Editing a nanobody against a Chloroflexota cupin

The target is a cupin from Chloroflexota, possibly one domain of the full protein: MKPDQQYGPVGSRILFENDLVRVWEISLEPGDHLPLHSHALPYLVVTIEATHVRVVEHDGQTYDPTDAPGDVTFREAGQIHELQNISPSRYVNRLIEIKQPHKREE

The starting nanobody, numbered sequentially along the chain rather than by an antibody scheme: QVQLVESGGGLVQAGGSLRLSCAASGRSISDYNIGWFRQAPGKEREFVAAIFWLVDYTYYADSVKGRFTISRDNAKNTVYLQMNSLKPEDTAVYYCAAMSPYDFYTRAKEYAYWGQGTQVTVSS

Here is the predicted structure of the unmutated complex.
């Protein structure tokens, strides 16, 4: 068991945040990656600039998303993975984390 | 605006250790994400390590993983780079730099404020 379980940010920049959502930009130049990160919240991904990217799951399985600009996908919380830009073109998206309504505590 | 001053550089034998300090003034280090870069003669600046405080994350270049540790002390308004198991290839001028706390980049062009640098020389 590894005691230093460190997960990076789920994006490159925080664009907006309130009690309901946190909006990220992911911006990866050719050859860049977003290091191993954990999605603690469900989220939407809106693709802005599409290119050949690869998701590497923590268990080592990979898949290459086929999203086009303007596509919106929803993902449940719980994934632990890294994102790689394996193309000669830039990748850009918006990732919108959805914060669950919190029970009132008084 | 923030001003950054590096210290702690010097001459050390291979296998030795140094701790670099990046002291900030004018603003709190909690207003920024702080990175360390280095530049050897005739080479471009390269990323070494960063501390992204909003997300509690430290990130290291592959060449220094396991040997270098970045940390911060908010009370002293200072970020440190502990450098262990130093190699001649680590010889460079080391710079600390600051960027927006909402940015999580490792590219030098994204860092807005820079110190003047401290020389680290590792002799064989």
């Amino acid at each position: 068991m590894k005691p230093d379980q460190q997960y990076g940010p789920v994006g490159s920049r925080i664009l907006f945040e309130n009690d309901l959502v946190r909006v990220w930009e992911i911006s990866l130049e050719p050859g860049d990656h977003l290091p191993l990160h954990s999605h603690a919240l469900p989220y939407l991904v809106v693709t802005i600039e599409a290119t050949h990217v690869r998701v590497v799951e923590h268990d080592g399985q990979t898949y290459d998303p086929t999203d086009a600009p303007g596509d919106v996908t929803f993902r449940e919380a719980g994934q632990i993975h890294e994102l790689q830009n394996i193309s000669p073109s830039r990748y850009v998206n918006r990732l919108i984390e959805i914060k669950q309504p919190h029970k009132r505590e008084e | 605006q923030v001003q950054l001053v590096e210290s702690g550089g010097g001459l050390v034998q291979a296998g030795g250790s140094l701790r670099l300090s990046c002291a900030a003034s004018g603003r709190s280090i909690s207003d920024y994400n702080i990175g360390w870069f280095r530049q050897a003669p005739g080479k471009e600046r390269e990323f070494v390590a960063a501390i992204f405080w909003l997300v509690d994350y430290t990130y290291y270049a592959d060449s220094v993983k396991g040997r270098f540790t970045i940390s911060r002390d908010n009370a002293k308004n200072t970020v440190y780079l502990q450098m262990n198991s130093l190699k001649p290839e680590d010889t460079a001028v080391y710079y600390c730099a600051a960027m927006s706390p909402y940015d999580f980049y490792t590219r030098a062009k994204e860092y807005a404020y820079w110190g003047q640098g401290t020389q680290v020389t590792v002799s064989s």

All structures and changes in binding described here are computed predictions, not measurements.

The first mutant carries R107H in CDR3, where the arginine lies against the target's E29 and forms a salt bridge with its D32. The predicted call is that binding hardly changes. The histidine gives up E29 but rests against D32 and hydrogen bonds to it, so a shorter polar side chain seems able to stand in for the charged one. The starting sequence remains the best design so far.

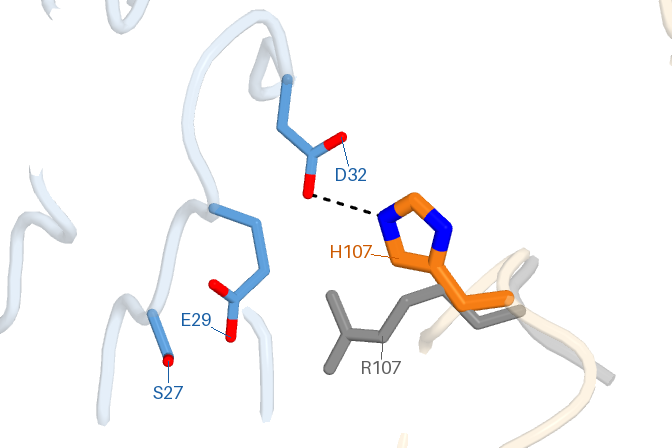
R107H beside the target's S27, E29 and D32, with the old side chain in gray, the new one in orange and target residues in blue. Each close-up shows one of several predicted models, with close polar atoms joined by dashes; the discussion ignores those that don't recur across predictions.

The next mutant combines Y57F in CDR2 with F104E in CDR3. Y57 lies along the target loop from Q6 to P9, while F104 sits against the target's P9, S12, I14 and W24 and shares a backbone hydrogen bond with S12. Following these edits, the binder is expected to bind far less tightly, and both are dropped. No reliable bound structure emerges. Putting a carboxylate against proline, isoleucine and tryptophan is a plausible cause, but the loss of the Y57 hydroxyl could also contribute.

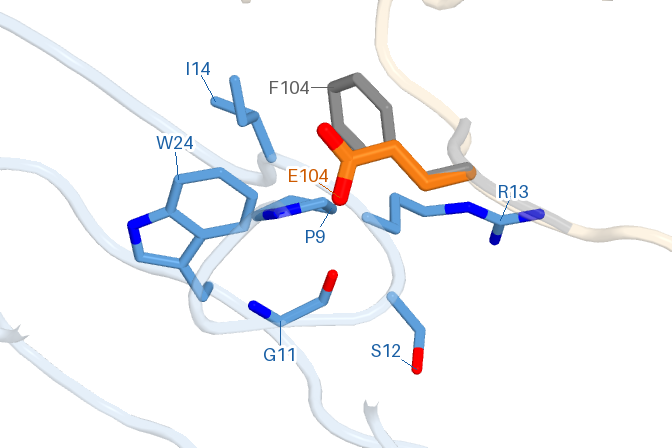
F104E laid onto the earlier design's pose, with the target's P9, G11, S12, R13, I14 and W24.

D103S replaces the CDR3 aspartate that lies against the target's R13 and makes a salt bridge with it. When this edit is applied, binding should persist about unchanged, and the starting design stays in place. The serine still touches R13 without the charge pair. Elsewhere, the binder's Y105 and R107 both reach the target's S27, R107 gains a salt bridge with E29, and V55 leaves the target's P9. The new contacts may make up for what is lost.

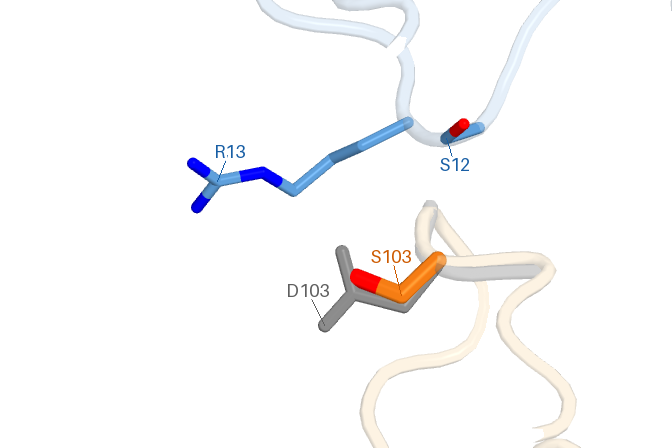
D103S with the target's S12 and R13.

Y102N changes a CDR3 residue that meets the target's I14 in two ways, by resting against it and through a hydrogen bond between the two backbones. With the binder modified this way, its predicted affinity falls, so the tyrosine stays. The asparagine keeps both kinds of contact, which leaves the drop without a direct explanation. Perhaps a small polar amide covers an isoleucine less well than an aromatic ring does.

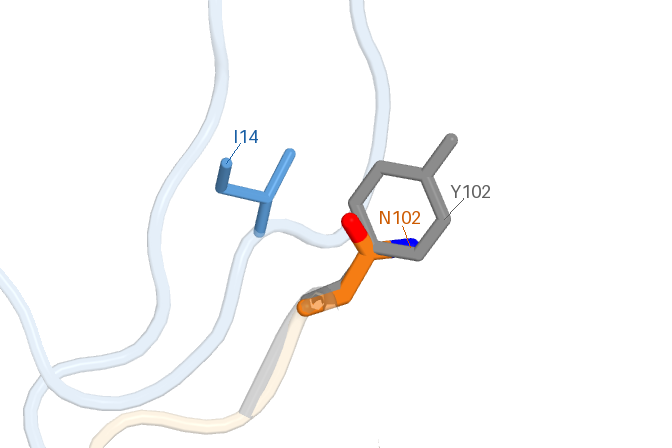
Y102N with the target's I14.

In CDR2, T58I replaces a threonine that makes two hydrogen bonds to the target's Q6, one of them involving backbone. The prediction is essentially no effect on binding, and the edit is not kept. Isoleucine preserves the backbone bond and loses the other, which suggests that the threonine hydroxyl is dispensable here.

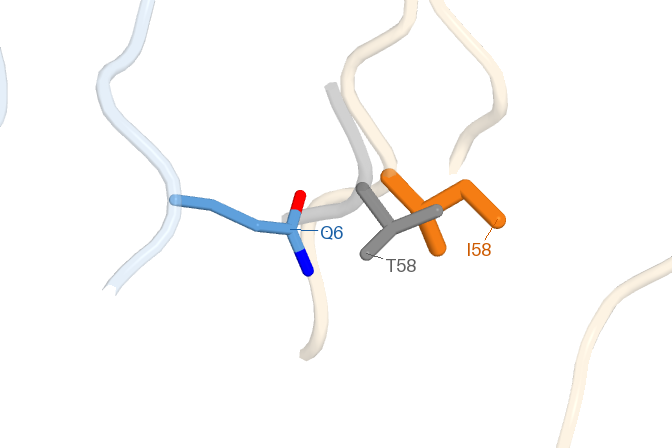
T58I with the target's Q6.

F52Y and Y57F together add a hydroxyl to one CDR2 ring and remove it from another. F52 only grazes the target's P9, whereas Y57 runs along target residues Q6 to P9. This mutant is expected to bind far more weakly and is set aside. It has no trustworthy placement on the target, so there are no new contacts to read. Y57F is common to both heavy losses so far, which casts suspicion on it, but each time it comes with a second edit that could be responsible.

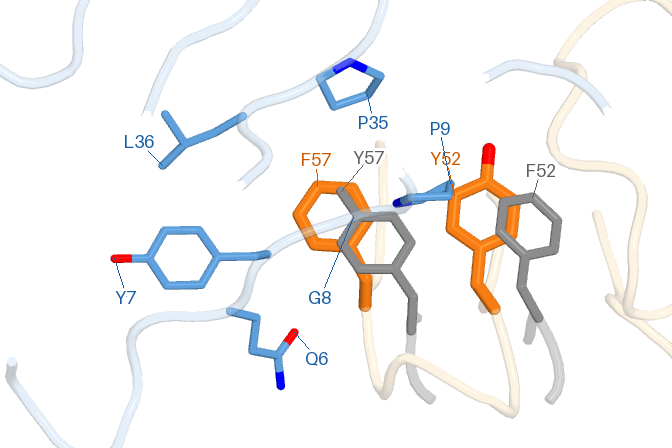
Y57F and F52Y with the target's Q6, Y7, G8, P9, P35 and L36.

The next mutant pairs Y59W in CDR2 with R107H in CDR3. Y59 hydrogen bonds to the target's H33 and leans on its P35, and R107 engages the target's E29 and D32. With both edits applied, the hold on the target should strengthen, and this becomes the best design so far. W59 trades the hydrogen bond for close contact with both H33 and P35. H107 again touches and hydrogen bonds to D32, and the binder's Y105 now reaches the target's R13. Since R107H alone was neutral, the likelier source of the gain is the broad indole covering two ring-shaped side chains, though it may need the histidine alongside it.

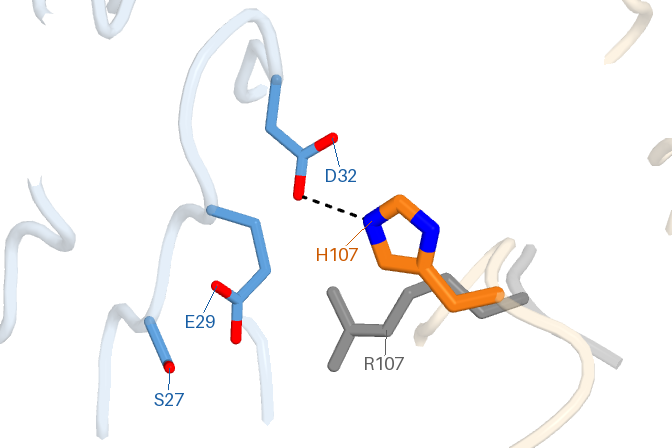
R107H, one of this mutant's two edits, with the target's S27, E29 and D32.

On that new background, Y57A and T58L alter neighbouring CDR2 positions. Y57 now touches the target's P35 as well as Q6 to P9, and T58 makes its two hydrogen bonds to Q6. The binder's predicted affinity falls steeply, and neither edit is carried forward. A57 makes no consistent contact and L58 only brushes Q6. The binder's V55 moves from the target's P9 to W24, its W59 leaves H33 and picks up Q6 and Y7, and its D103 no longer lies against R13. Losing the ring and the Q6 bonds together seems to let the interface rearrange, though the two effects cannot be separated.

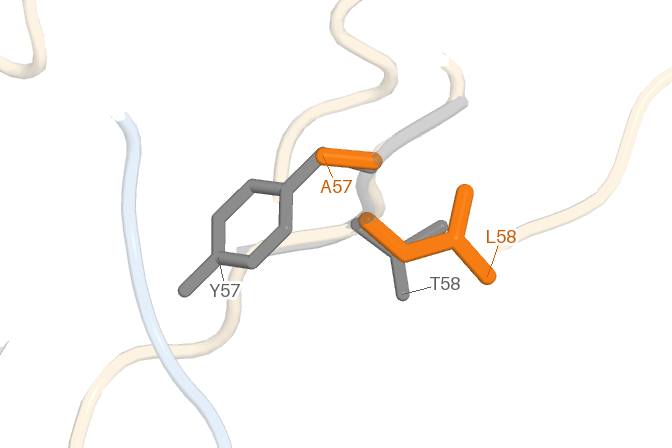
Y57A and T58L, with the old binder laid onto the new pose and no target residue close enough to be drawn.

T58V and Y105D make one change in each binding loop. T58 hydrogen bonds to the target's Q6, and Y105 in CDR3 lies against the target's S12 and R13. The predicted call is a large reduction in binding, so the pair is discarded. V58 keeps the backbone bond to Q6, but D105 finds no stable partner. The binder's F104 gains contact with R13, while its H107 no longer rests against the target's D32 and its K109 loses a salt bridge with E29. Because the similar isoleucine was tolerated at 58, I suspect Y105D more. It removes a ring and brings a negative charge near the target's acidic E25.

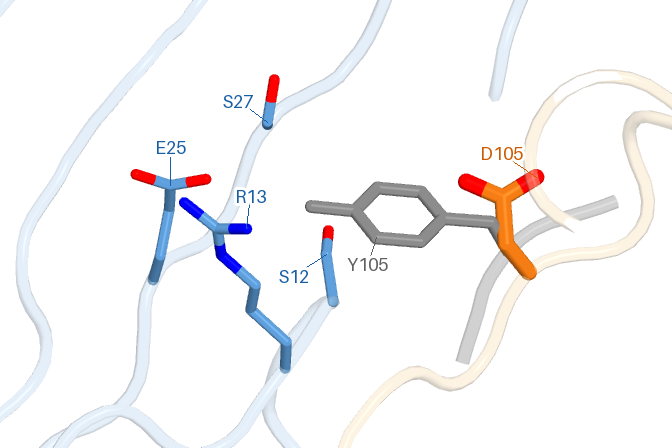
Y105D with the target's S12, R13, E25 and S27.

D103N keeps the shape of the aspartate that pairs with the target's R13 but removes its charge. Following this edit, the binder is expected to bind less tightly, and D103 is retained. The asparagine still lies against R13, with no salt bridge. That loss probably accounts for the drop. Serine lost the same bridge without a penalty, but it did so in the starting design and with new contacts elsewhere, which do not appear here.

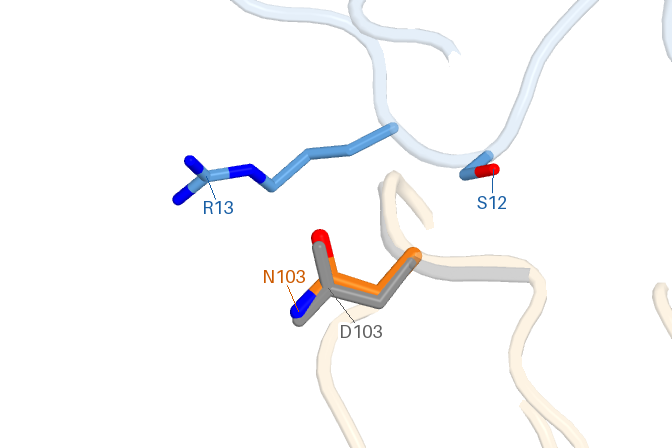
D103N with the target's S12 and R13.

F104V shrinks the CDR3 side chain that spans the target's P9, S12, I14 and W24. When this edit is applied, binding should weaken greatly, and it is not kept. The complex can no longer be modelled with confidence. As a single edit, this isolates the importance of F104. Valine is also hydrophobic, so the site seems to need the reach and flat face of the ring, which the earlier glutamate lacked too.

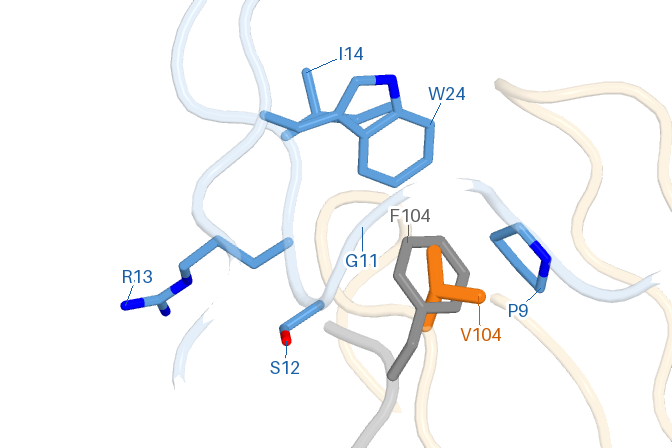
F104V with the target's P9, G11, S12, R13, I14 and W24.

D103F puts an aromatic ring in place of the aspartate paired with the target's R13. Predicted affinity drops, and the best design so far stands. F103 does lie against R13, and the binder's F104 gains a contact with that arginine as Y105 loses one. An aromatic ring can interact favourably with arginine, but here it apparently does not repay the missing salt bridge.

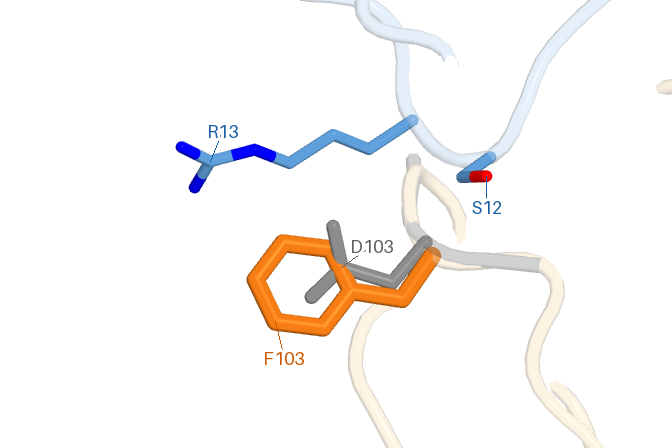
D103F with the target's S12 and R13.

Y57S keeps a hydroxyl but removes the ring that covers the target's Q6 to P9 and P35. The prediction is reduced binding, so the tyrosine is kept. The serine only skims the target's Y7, and the binder's T58, though unedited, loses both hydrogen bonds to Q6. As in the alanine mutant, the binder's V55 moves from the target's P9 to W24 and its W59 picks up Q6 and Y7. The Y57 ring therefore seems both to supply contact and to keep its CDR2 neighbours in register.

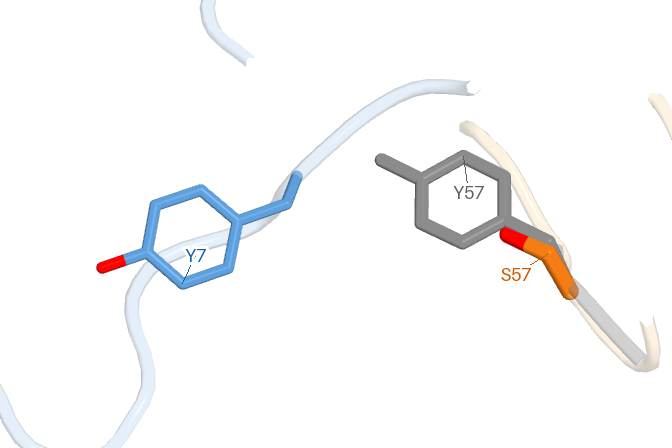
Y57S with the target's Y7, the old binder laid onto the new pose.

V55P changes a CDR2 residue whose one contact is with the target's P9. This binder is expected to bind far less tightly, and the edit is dropped. No dependable bound structure is found. One small contact hardly explains so large a loss. More likely, proline's restricted backbone and missing amide hydrogen distort the loop that presents Y57, T58 and W59.

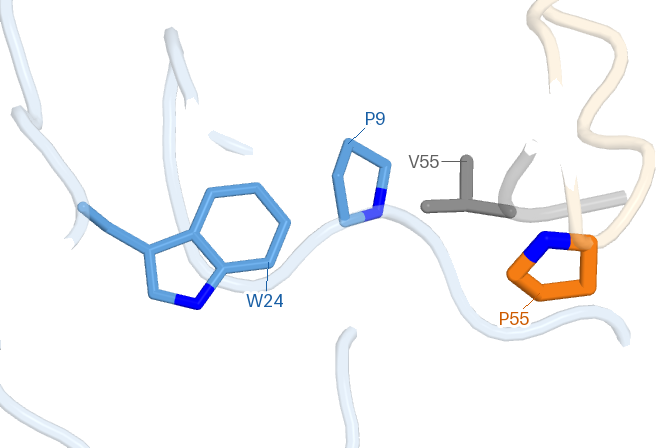
V55P laid onto the earlier design's pose, with the target's P9 and W24.

D103V swaps the aspartate salt-bridged to the target's R13 for a small hydrophobic residue. With it, binding should weaken sharply, so D103 stays. Again the binder cannot be placed with confidence. Asparagine and phenylalanine also remove the charge yet cost less, so something more is probably involved. Valine branches right next to the backbone and may disturb the stretch where the binder's Y102 and F104 hydrogen bond to the target's strand.

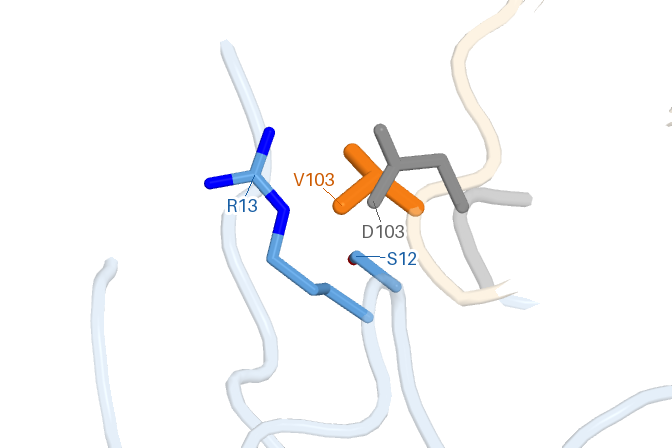
D103V laid onto the earlier design's pose, with the target's S12 and R13.

Y105F removes the hydroxyl from the CDR3 ring that lies against the target's S12 and R13. The binder's predicted affinity rises, and this mutant becomes the best design so far. F105 touches the same two residues, so the contacts do not explain the gain. The ring may be the useful part, with the hydroxyl paying a cost for leaving water without finding a good partner. That would fit the aspartate's failure to make contact here.

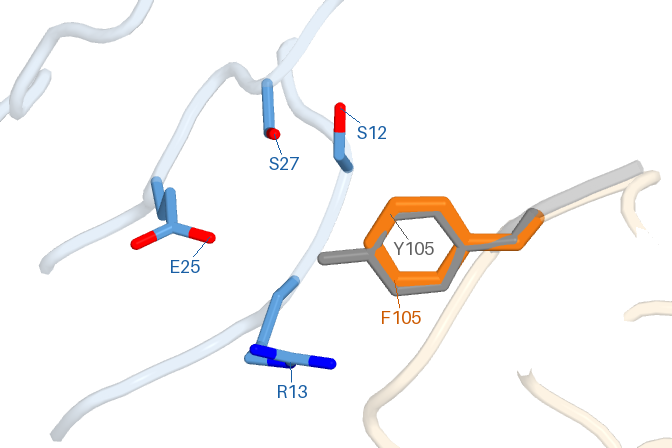
Y105F with the target's S12, R13, E25 and S27.

With F105 in place, D103E keeps the negative charge facing the target's R13 and lengthens the side chain by one carbon. The predicted call is much weaker binding, and the edit is rejected. The binder shifts on the target, and the glutamate makes no lasting contact. Charge alone is evidently not enough. The site seems to depend on the aspartate's short reach, and perhaps on its fit within the CDR3 loop.

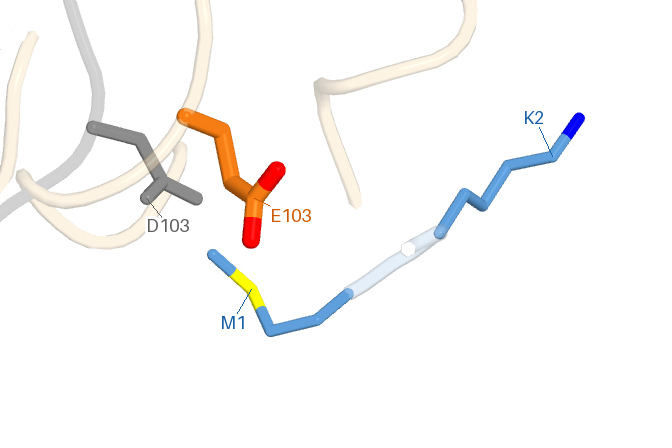
D103E with the target's M1 and K2, the old binder laid onto the new pose.

Y102K and D103S change two adjacent CDR3 residues, the tyrosine that rests on and hydrogen bonds to the target's I14 and the aspartate paired with its R13. Following these edits, the binder is expected to bind far less tightly, and neither is kept. There is no reliable bound structure to inspect. Serine alone was tolerated in the starting design, which points toward the lysine, but the combination may matter. Together the edits remove a ring and turn this segment from negative to positive beside a target arginine.

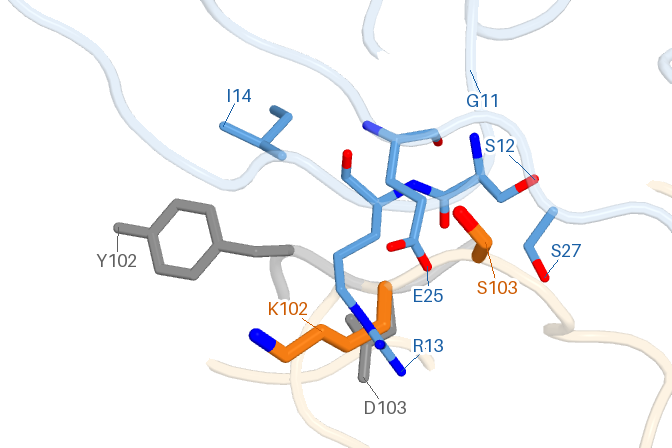
Y102K and D103S laid onto the earlier design's pose, with the target's G11, S12, R13, I14, E25 and S27.

D56N neutralises a CDR2 aspartate that makes only glancing contact with the target's Q6. When this edit is applied, binding should strengthen, and it is carried forward. The asparagine is just as marginal to the interface, so the contacts offer no explanation. It might favour the loop's bound shape, or ease long-range repulsion from the target's acidic residues.

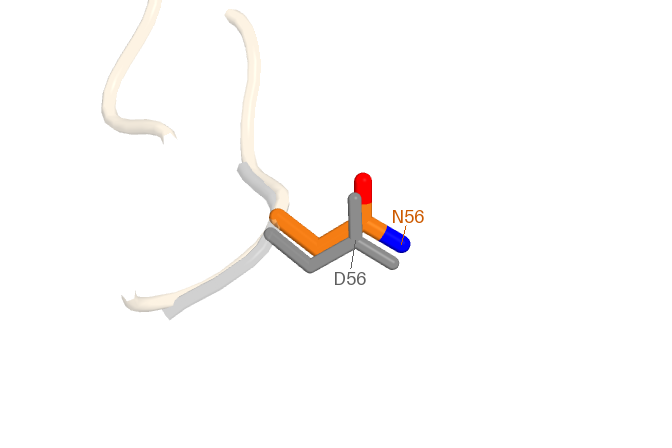
D56N, with no target residue close enough to be drawn.

That mutant is the best design overall. It carries D56N, Y59W, Y105F and R107H, has a confidently modelled interface, and is predicted to bind far better than the starting nanobody.

Its sequence is: QVQLVESGGGLVQAGGSLRLSCAASGRSISDYNIGWFRQAPGKEREFVAAIFWLVNYTWYADSVKGRFTISRDNAKNTVYLQMNSLKPEDTAVYYCAAMSPYDFFTHAKEYAYWGQGTQVTVSS

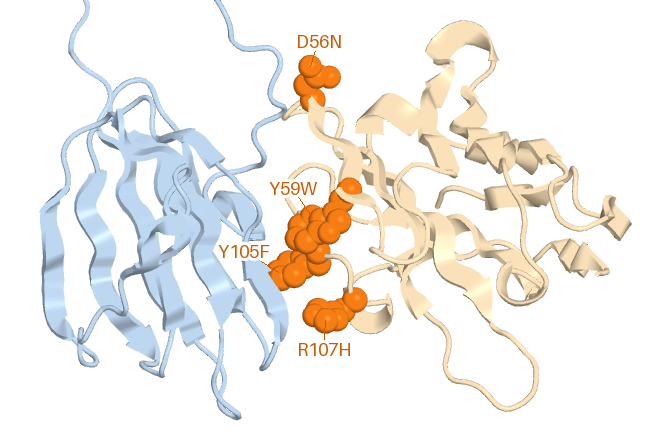
The final complex, with the target in pale blue, the binder in pale orange and the side chains that differ from the start as orange spheres.

For this target, the predictions favour a binder that lays aromatic rings over the stretch from Q6 to I14 and pairs its backbone with the strand at S12 and I14. In CDR3, F104 spans the target's P9, S12, I14 and W24, with tyrosine at 102 against I14 and phenylalanine, preferred to tyrosine, at 105 against S12 and R13. Position 103 is best left as aspartate for its salt bridge with the target's R13, and serine is the only replacement tried that held level, in the starting design. Either histidine or arginine at 107 can serve the target's D32. In the final model, the binder's K109 and E110 add salt bridges to the target's E29 and R13, though neither was edited.

In CDR2, the predictions favour tyrosine at 57 along the target's Q6 to P9, valine at 55 against P9, asparagine over aspartate at 56, and probably tryptophan at 59 over H33 and P35. Position 58 accepts threonine or isoleucine, both keeping the backbone bond to the target's Q6. The changes to avoid are small or charged replacements for the interface rings, proline at 55, and asparagine, phenylalanine or especially valine or glutamate at 103. Even Y57F deserves caution, although it was never tested alone.